The target is VapC, a bacterial ribonuclease. The site on it is largely helical, with a hydrophobic patch bordered by loops and many charged side chains.

Target sequence: MYLLDTNILSEFQRSRPHEGVLSWVESVDPFKLNISVLTVLEIEVGILRLSRRDEVQAMRLRNWLDEAVLDGFEGRTLPITLEISRRAAQTHVPNPKPAIDALLGATASVHGLTVVTRNVKDFAELGVPVFNPWRAPER

Starting design, an 88-residue minibinder: GDDDDARRRRELQISLILFLLFNFRRELEDPAADADVRRRARRYARKGGLPESHADEIVDLLRERYPRSASMSEARDVVLAEAVRRLD

All structures and outcomes here are computed predictions, not laboratory measurements. Each variant alters the binder in the best design so far and is compared with that design.

What happens with glutamate in place of Arg8, proline in place of Arg26 and valine in place of Arg76? Arg8 grazes target Val56, Arg26 rests on target Pro30, and Arg76 sits near the similarly charged target Arg16.

Result: The variant ranks worse, with no reliable binding pose. Any relief of charge repulsion seems outweighed, but no single substitution can be blamed.

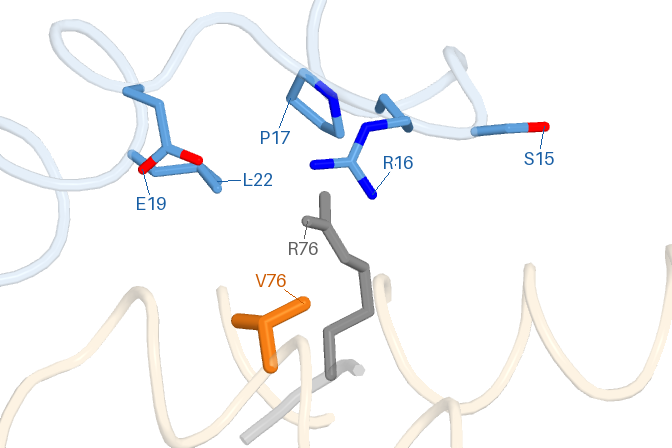
Valine (orange) in place of Arg76 (gray), overlaid on the earlier pose, with target Ser15, Arg16, Pro17, Glu19 and Leu22 (blue). In every panel, a dashed line is a polar contact in that particular model; a bond that most other predictions lack is treated as absent in the text.

How does leucine fare in place of Ser71, a loop residue that only brushes target Glu26?

Result: It is expected to hurt. The binder cannot be placed confidently, and serine's slight contact does not explain why.

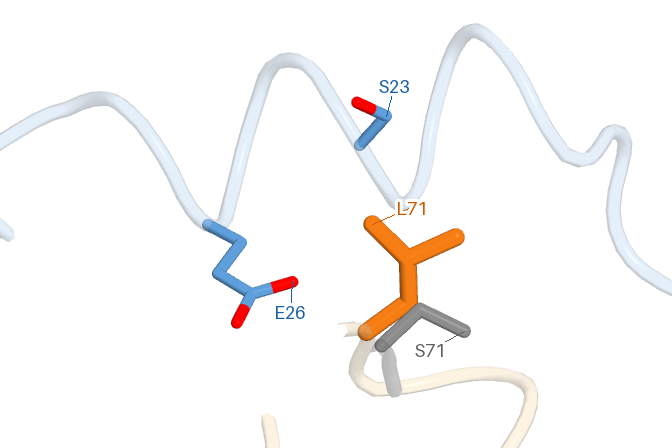
Leucine in place of Ser71, with target Ser23 and Glu26.

Tyr66, in the binder's third helix, hydrogen-bonds to target Glu26. What does asparagine do in its place?

Result: Binding is predicted to weaken, and the pose is uncertain. Asparagine can form hydrogen bonds but may be too short for this one.

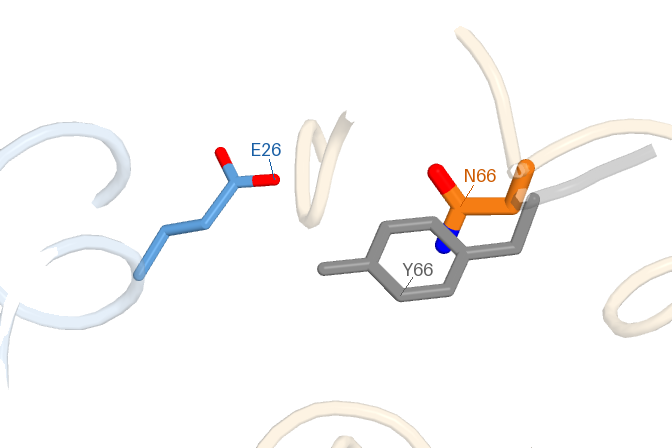
Asparagine in place of Tyr66, overlaid on the earlier pose, with target Glu26.

What about glutamine in place of Arg25? This loop arginine hydrogen-bonds to the backbone of target Val25 and Val28 and lies against target Val25, Glu26 and Pro30.

Result: It ranks worse and yields no dependable pose. Glutamine, shorter and with fewer hydrogen-bond donors, probably cannot bridge the same backbone groups.

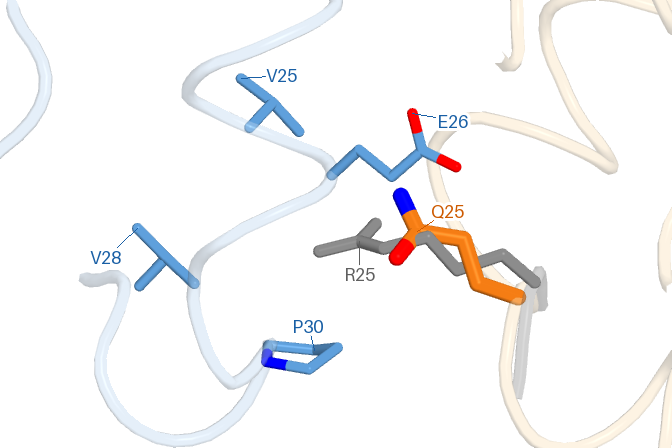
Glutamine in place of Arg25, overlaid on the earlier pose, with target Val25, Glu26, Val28 and Pro30.

How does threonine compare in place of Tyr66, the hydrogen-bond partner of target Glu26?

Result: The substitution is expected to hurt, leaving the pose unresolved. Like asparagine, threonine may lack tyrosine's reach.

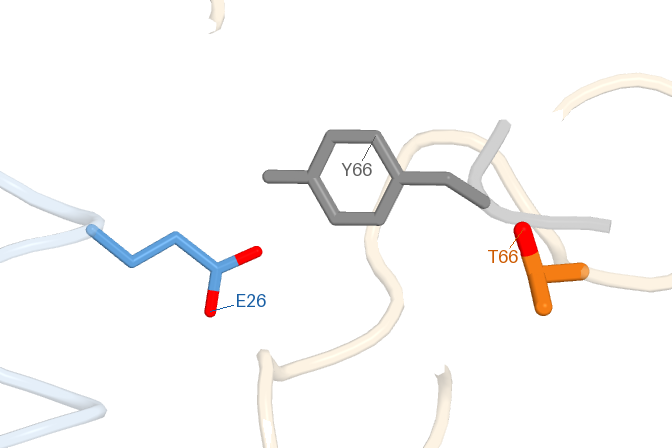
Threonine in place of Tyr66, overlaid on the earlier pose, with target Glu26.

What follows from aspartate in place of Ser15, glycine in place of Leu18 and histidine in place of Ser71? In the binder's first helix, Ser15 has no steady partner and Leu18 rests on target Pro17; Ser71 skims target Glu26.

Result: The variant ranks far better, and all three substitutions carry forward. Asp15 hydrogen-bonds to target Gln13 and forms a salt bridge with target Arg60. Gly18 lightly touches target Phe12 and Trp64, while His71 only skims target Glu26. Binder Arg8, Glu11 and Ile14 gain packing, and target Arg16 loses both its unfavorable approach to binder Arg76 and its salt bridge with binder Asp77. A new charge pair and less bulk may together let the first helix settle closer.

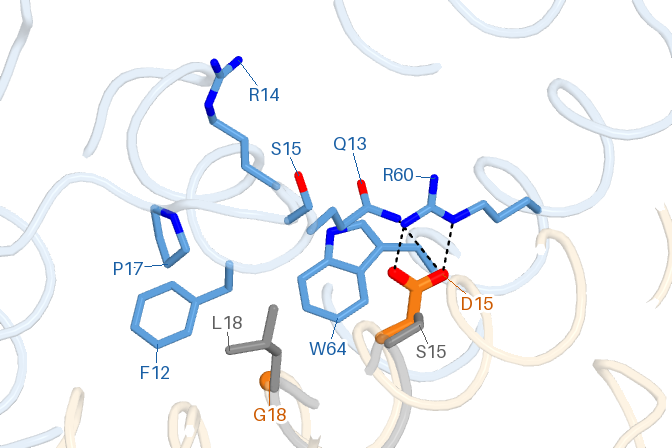
Aspartate in place of Ser15 and glycine in place of Leu18, with target Phe12, Gln13, Pro17, Arg60 and Trp64.

What does leucine do in place of Tyr44, which lies in the second helix against target Trp64, Glu67 and Ala68?

Result: The ranking is about unchanged, so tyrosine stays. Leucine still meets target Glu67, and its backbone hydrogen-bonds to target Asn63. Binder Phe22 gains packing on target Leu4 and Leu33 while binder Lys47 loses its salt bridge with target Glu67, so gains and losses may cancel.

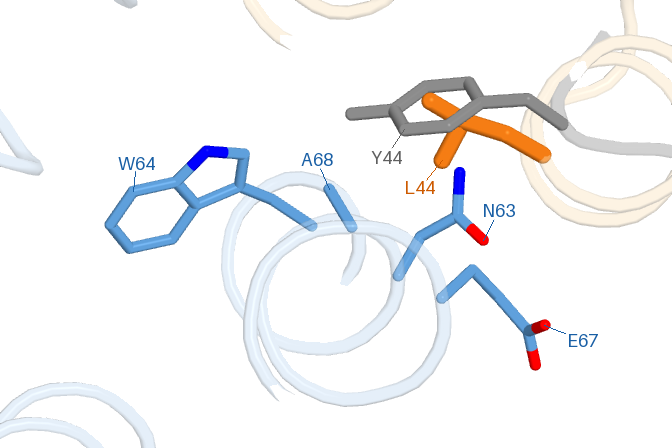
Leucine in place of Tyr44, with target Asn63, Trp64, Glu67 and Ala68.

What of serine in place of Asp15, arginine in place of Lys47 and valine in place of Arg76? Asp15 engages target Gln13 and Arg60, and Lys47 pairs with target Glu67. Arg76 now hydrogen-bonds to the backbone of target Arg14 and Ser15.

Result: Binding is predicted to weaken greatly. Binder Ser15 keeps the bond to target Gln13, but neither it nor binder Glu11 forms a salt bridge with target Arg60. Val76 merely grazes target Leu22. These losses probably outweigh Arg47's pairing with target Asp66 and Glu67.

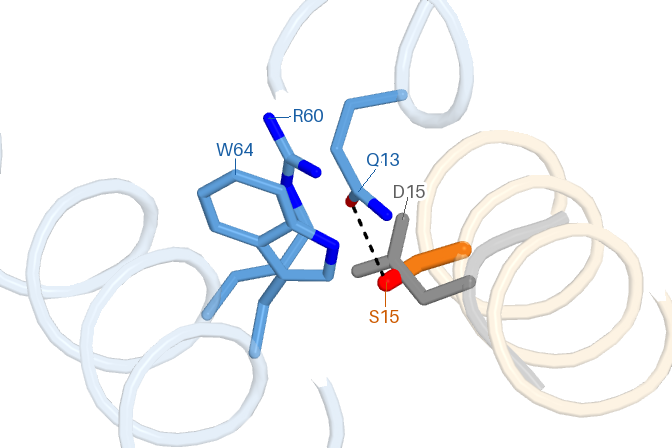
Serine in place of Asp15, with target Gln13, Arg60 and Trp64.

What happens with lysine in place of Glu11 and glutamate in place of both Arg26 and Arg76? Glu11 engages target Gln57 and Arg60, Arg26 pairs with target Asp29, and Arg76 holds the target backbone at Arg14 and Ser15.

Result: This variant ranks far worse, with no trustworthy pose. The reversals plausibly turn salt bridges into repulsions and remove backbone bonds, though their effects cannot be separated.

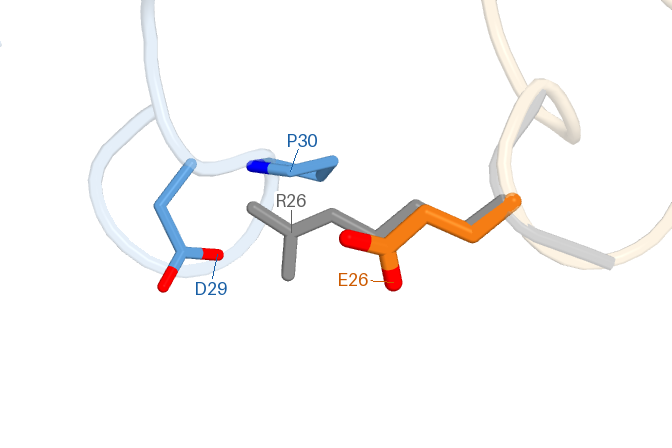
Glutamate in place of Arg26, overlaid on the earlier pose, with target Asp29 and Pro30.

Met72, in the binder's fourth helix, nestles against target Phe12 and Glu26. How does tyrosine fare in its place?

Result: It is expected to hurt considerably. Tyrosine keeps those contacts and adds target Leu22, but binder Asp15 loses its bond to target Gln13, and binder Arg25 its packing on target Val25. The rigid ring may shift the binder where flexible methionine fits.

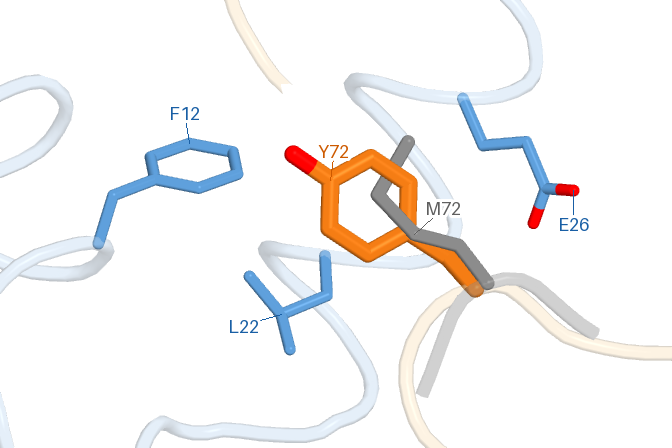
Tyrosine in place of Met72, with target Phe12, Leu22 and Glu26.

What about glycine in place of Arg25, glutamine in place of Arg40 and asparagine in place of Lys47? Arg25 bonds to the target backbone at Val25 and Val28, while Arg40 and Lys47, in the second helix, pair with target Asp71 and Glu67 respectively.

Result: Predicted binding weakens sharply, and no clear pose emerges. Losing the backbone bonds along with positive charge facing an acidic surface is a likely cause.

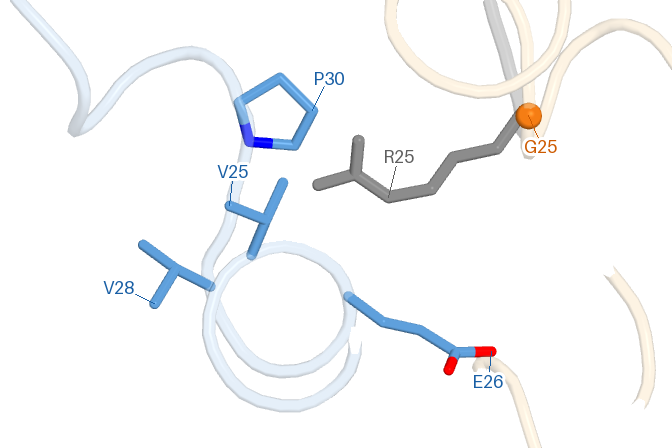
Glycine in place of Arg25, overlaid on the earlier pose, with target Val25, Glu26, Val28 and Pro30.

How does leucine compare in place of Ser73, a fourth-helix residue that scarcely reaches target Glu19 and Leu22?

Result: It ranks better and joins the best design so far. Leu73 lies against target Pro17, Glu19 and Leu22, probably covering nonpolar surface that serine leaves open. Binder His71 also gains a hydrogen bond to target Glu19, and binder Tyr66 settles against target Glu26.

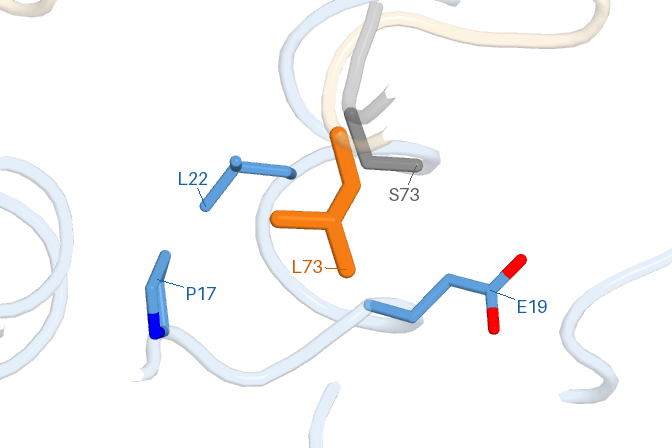
Leucine in place of Ser73, with target Pro17, Glu19 and Leu22.

And arginine in place of Leu73, against those same target residues, Pro17, Glu19 and Leu22?

Result: The variant ranks worse. Arginine forms a salt bridge with target Glu19 and bonds to the backbone of target Pro17, but brings its charge near target Arg16. That repulsion, with lost contacts to target Glu67 and Ala68 elsewhere, may outweigh the gains.

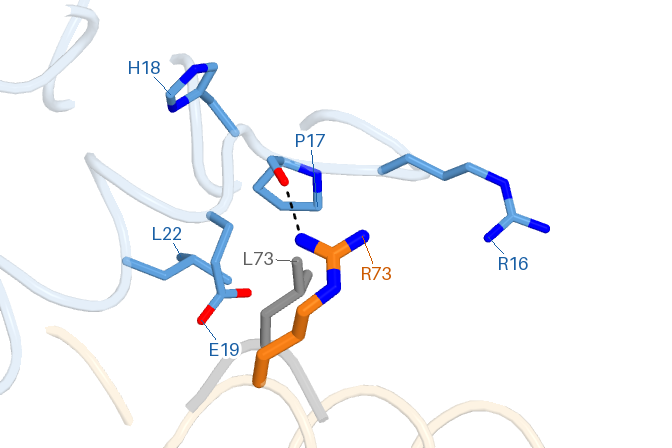
Arginine in place of Leu73, with target Arg16, Pro17, His18, Glu19 and Leu22.

What does arginine do in place of Glu29, a loop residue with no consistent target contact?

Result: It is predicted to strengthen binding and is kept. Arg29 forms a salt bridge with target Glu26, and binder Arg40 gains bonds to target Glu67. A positive side chain likely suits this acidic edge better than a negative one.

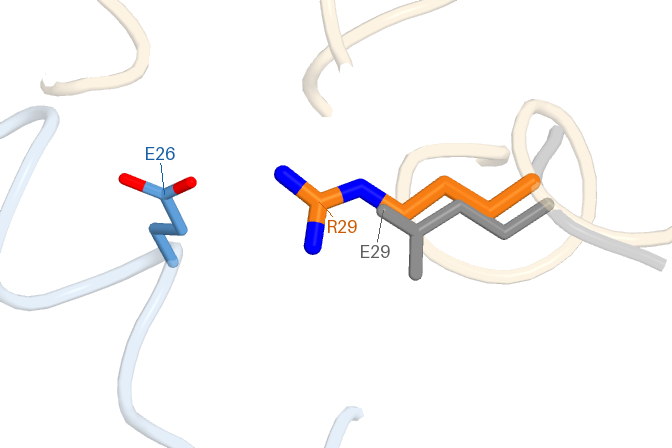
Arginine in place of Glu29, with target Glu26.

What happens with leucine in place of Gly18, which lightly touches target Phe12 and Trp64?

Result: The substitution is expected to hurt. Leucine only grazes target Phe12 and Arg14, while binder Glu11, Ile14 and Leu73 lose contacts with target Gln57, Gln13 and Pro17 respectively. Although glycine usually destabilizes helices, its small size seems to allow a closer fit here.

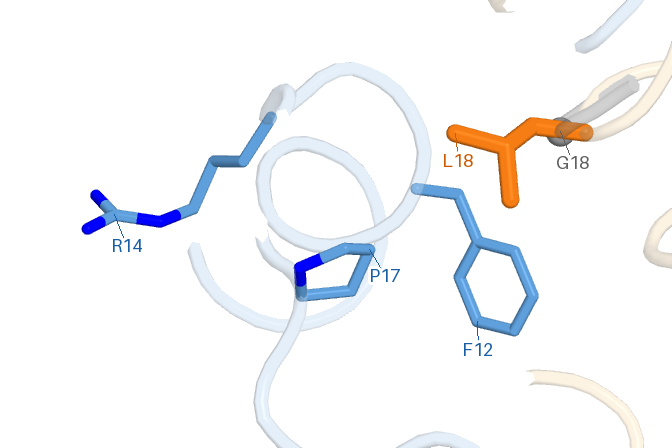
Leucine in place of Gly18, with target Phe12, Arg14 and Pro17.

How does glutamine fare in place of Tyr44? The tyrosine now rests on target Asn63, Trp64 and Glu67, with its backbone bonded to that asparagine.

Result: It ranks worse. Glutamine retains only the contact with target Glu67, and binder Arg40 and Lys47 lose salt bridges with target Glu67 and Asp66 respectively. Since leucine is tolerated in an earlier design, hydrophobic bulk may matter more than the ring itself.

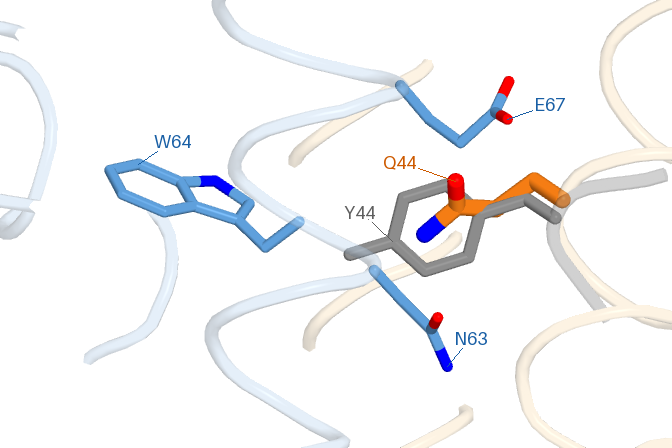
Glutamine in place of Tyr44, with target Asn63, Trp64 and Glu67.

The best design overall carries Asp15, Gly18, Arg29, His71 and Leu73. It ranks far better than the start and has a confidently predicted interface.

Final sequence: GDDDDARRRRELQIDLIGFLLFNFRRELRDPAADADVRRRARRYARKGGLPESHADEIVDLLRERYPRSAHMLEARDVVLAEAVRRLD

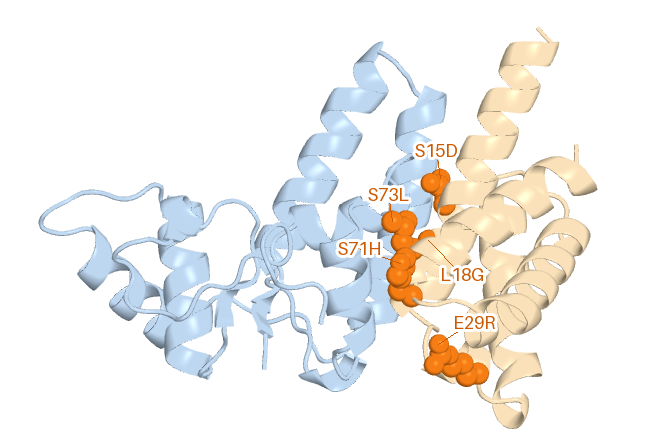
The final complex, with the target pale blue, the binder pale orange and side chains that differ from the start as orange spheres.

The predictions favor a hydrophobic center ringed by matched charges. In the modelled center, binder Phe19 meets target Trp64 and Ala68, and binder Phe22 meets target Leu9, Phe12, Val25 and Phe73, though neither is varied here. Around them, the binder does best with glycine at 18, tyrosine or leucine at 44, flexible methionine at 72 and nonpolar leucine at 73.

At the rim, the favored binder offers acidic Glu11 and Asp15 to target Arg60, basic Arg26 and Arg29 to target Asp29 and Glu26, and Arg40, Arg43 and Lys47 to the target's acidic Asp66, Glu67 and Asp71. Long hydrogen-bond donors complete the fit, with binder Arg25 and Arg76 reaching the target backbone and binder Tyr66 reaching target Glu26. Several of these preferences rest only on modelled contacts or grouped substitutions. The predictions argue against shortening binder residues 25 or 66, placing leucine at 18 or 71, glutamine at 44, tyrosine at 72 or arginine at 73, and stripping or reversing the paired charges.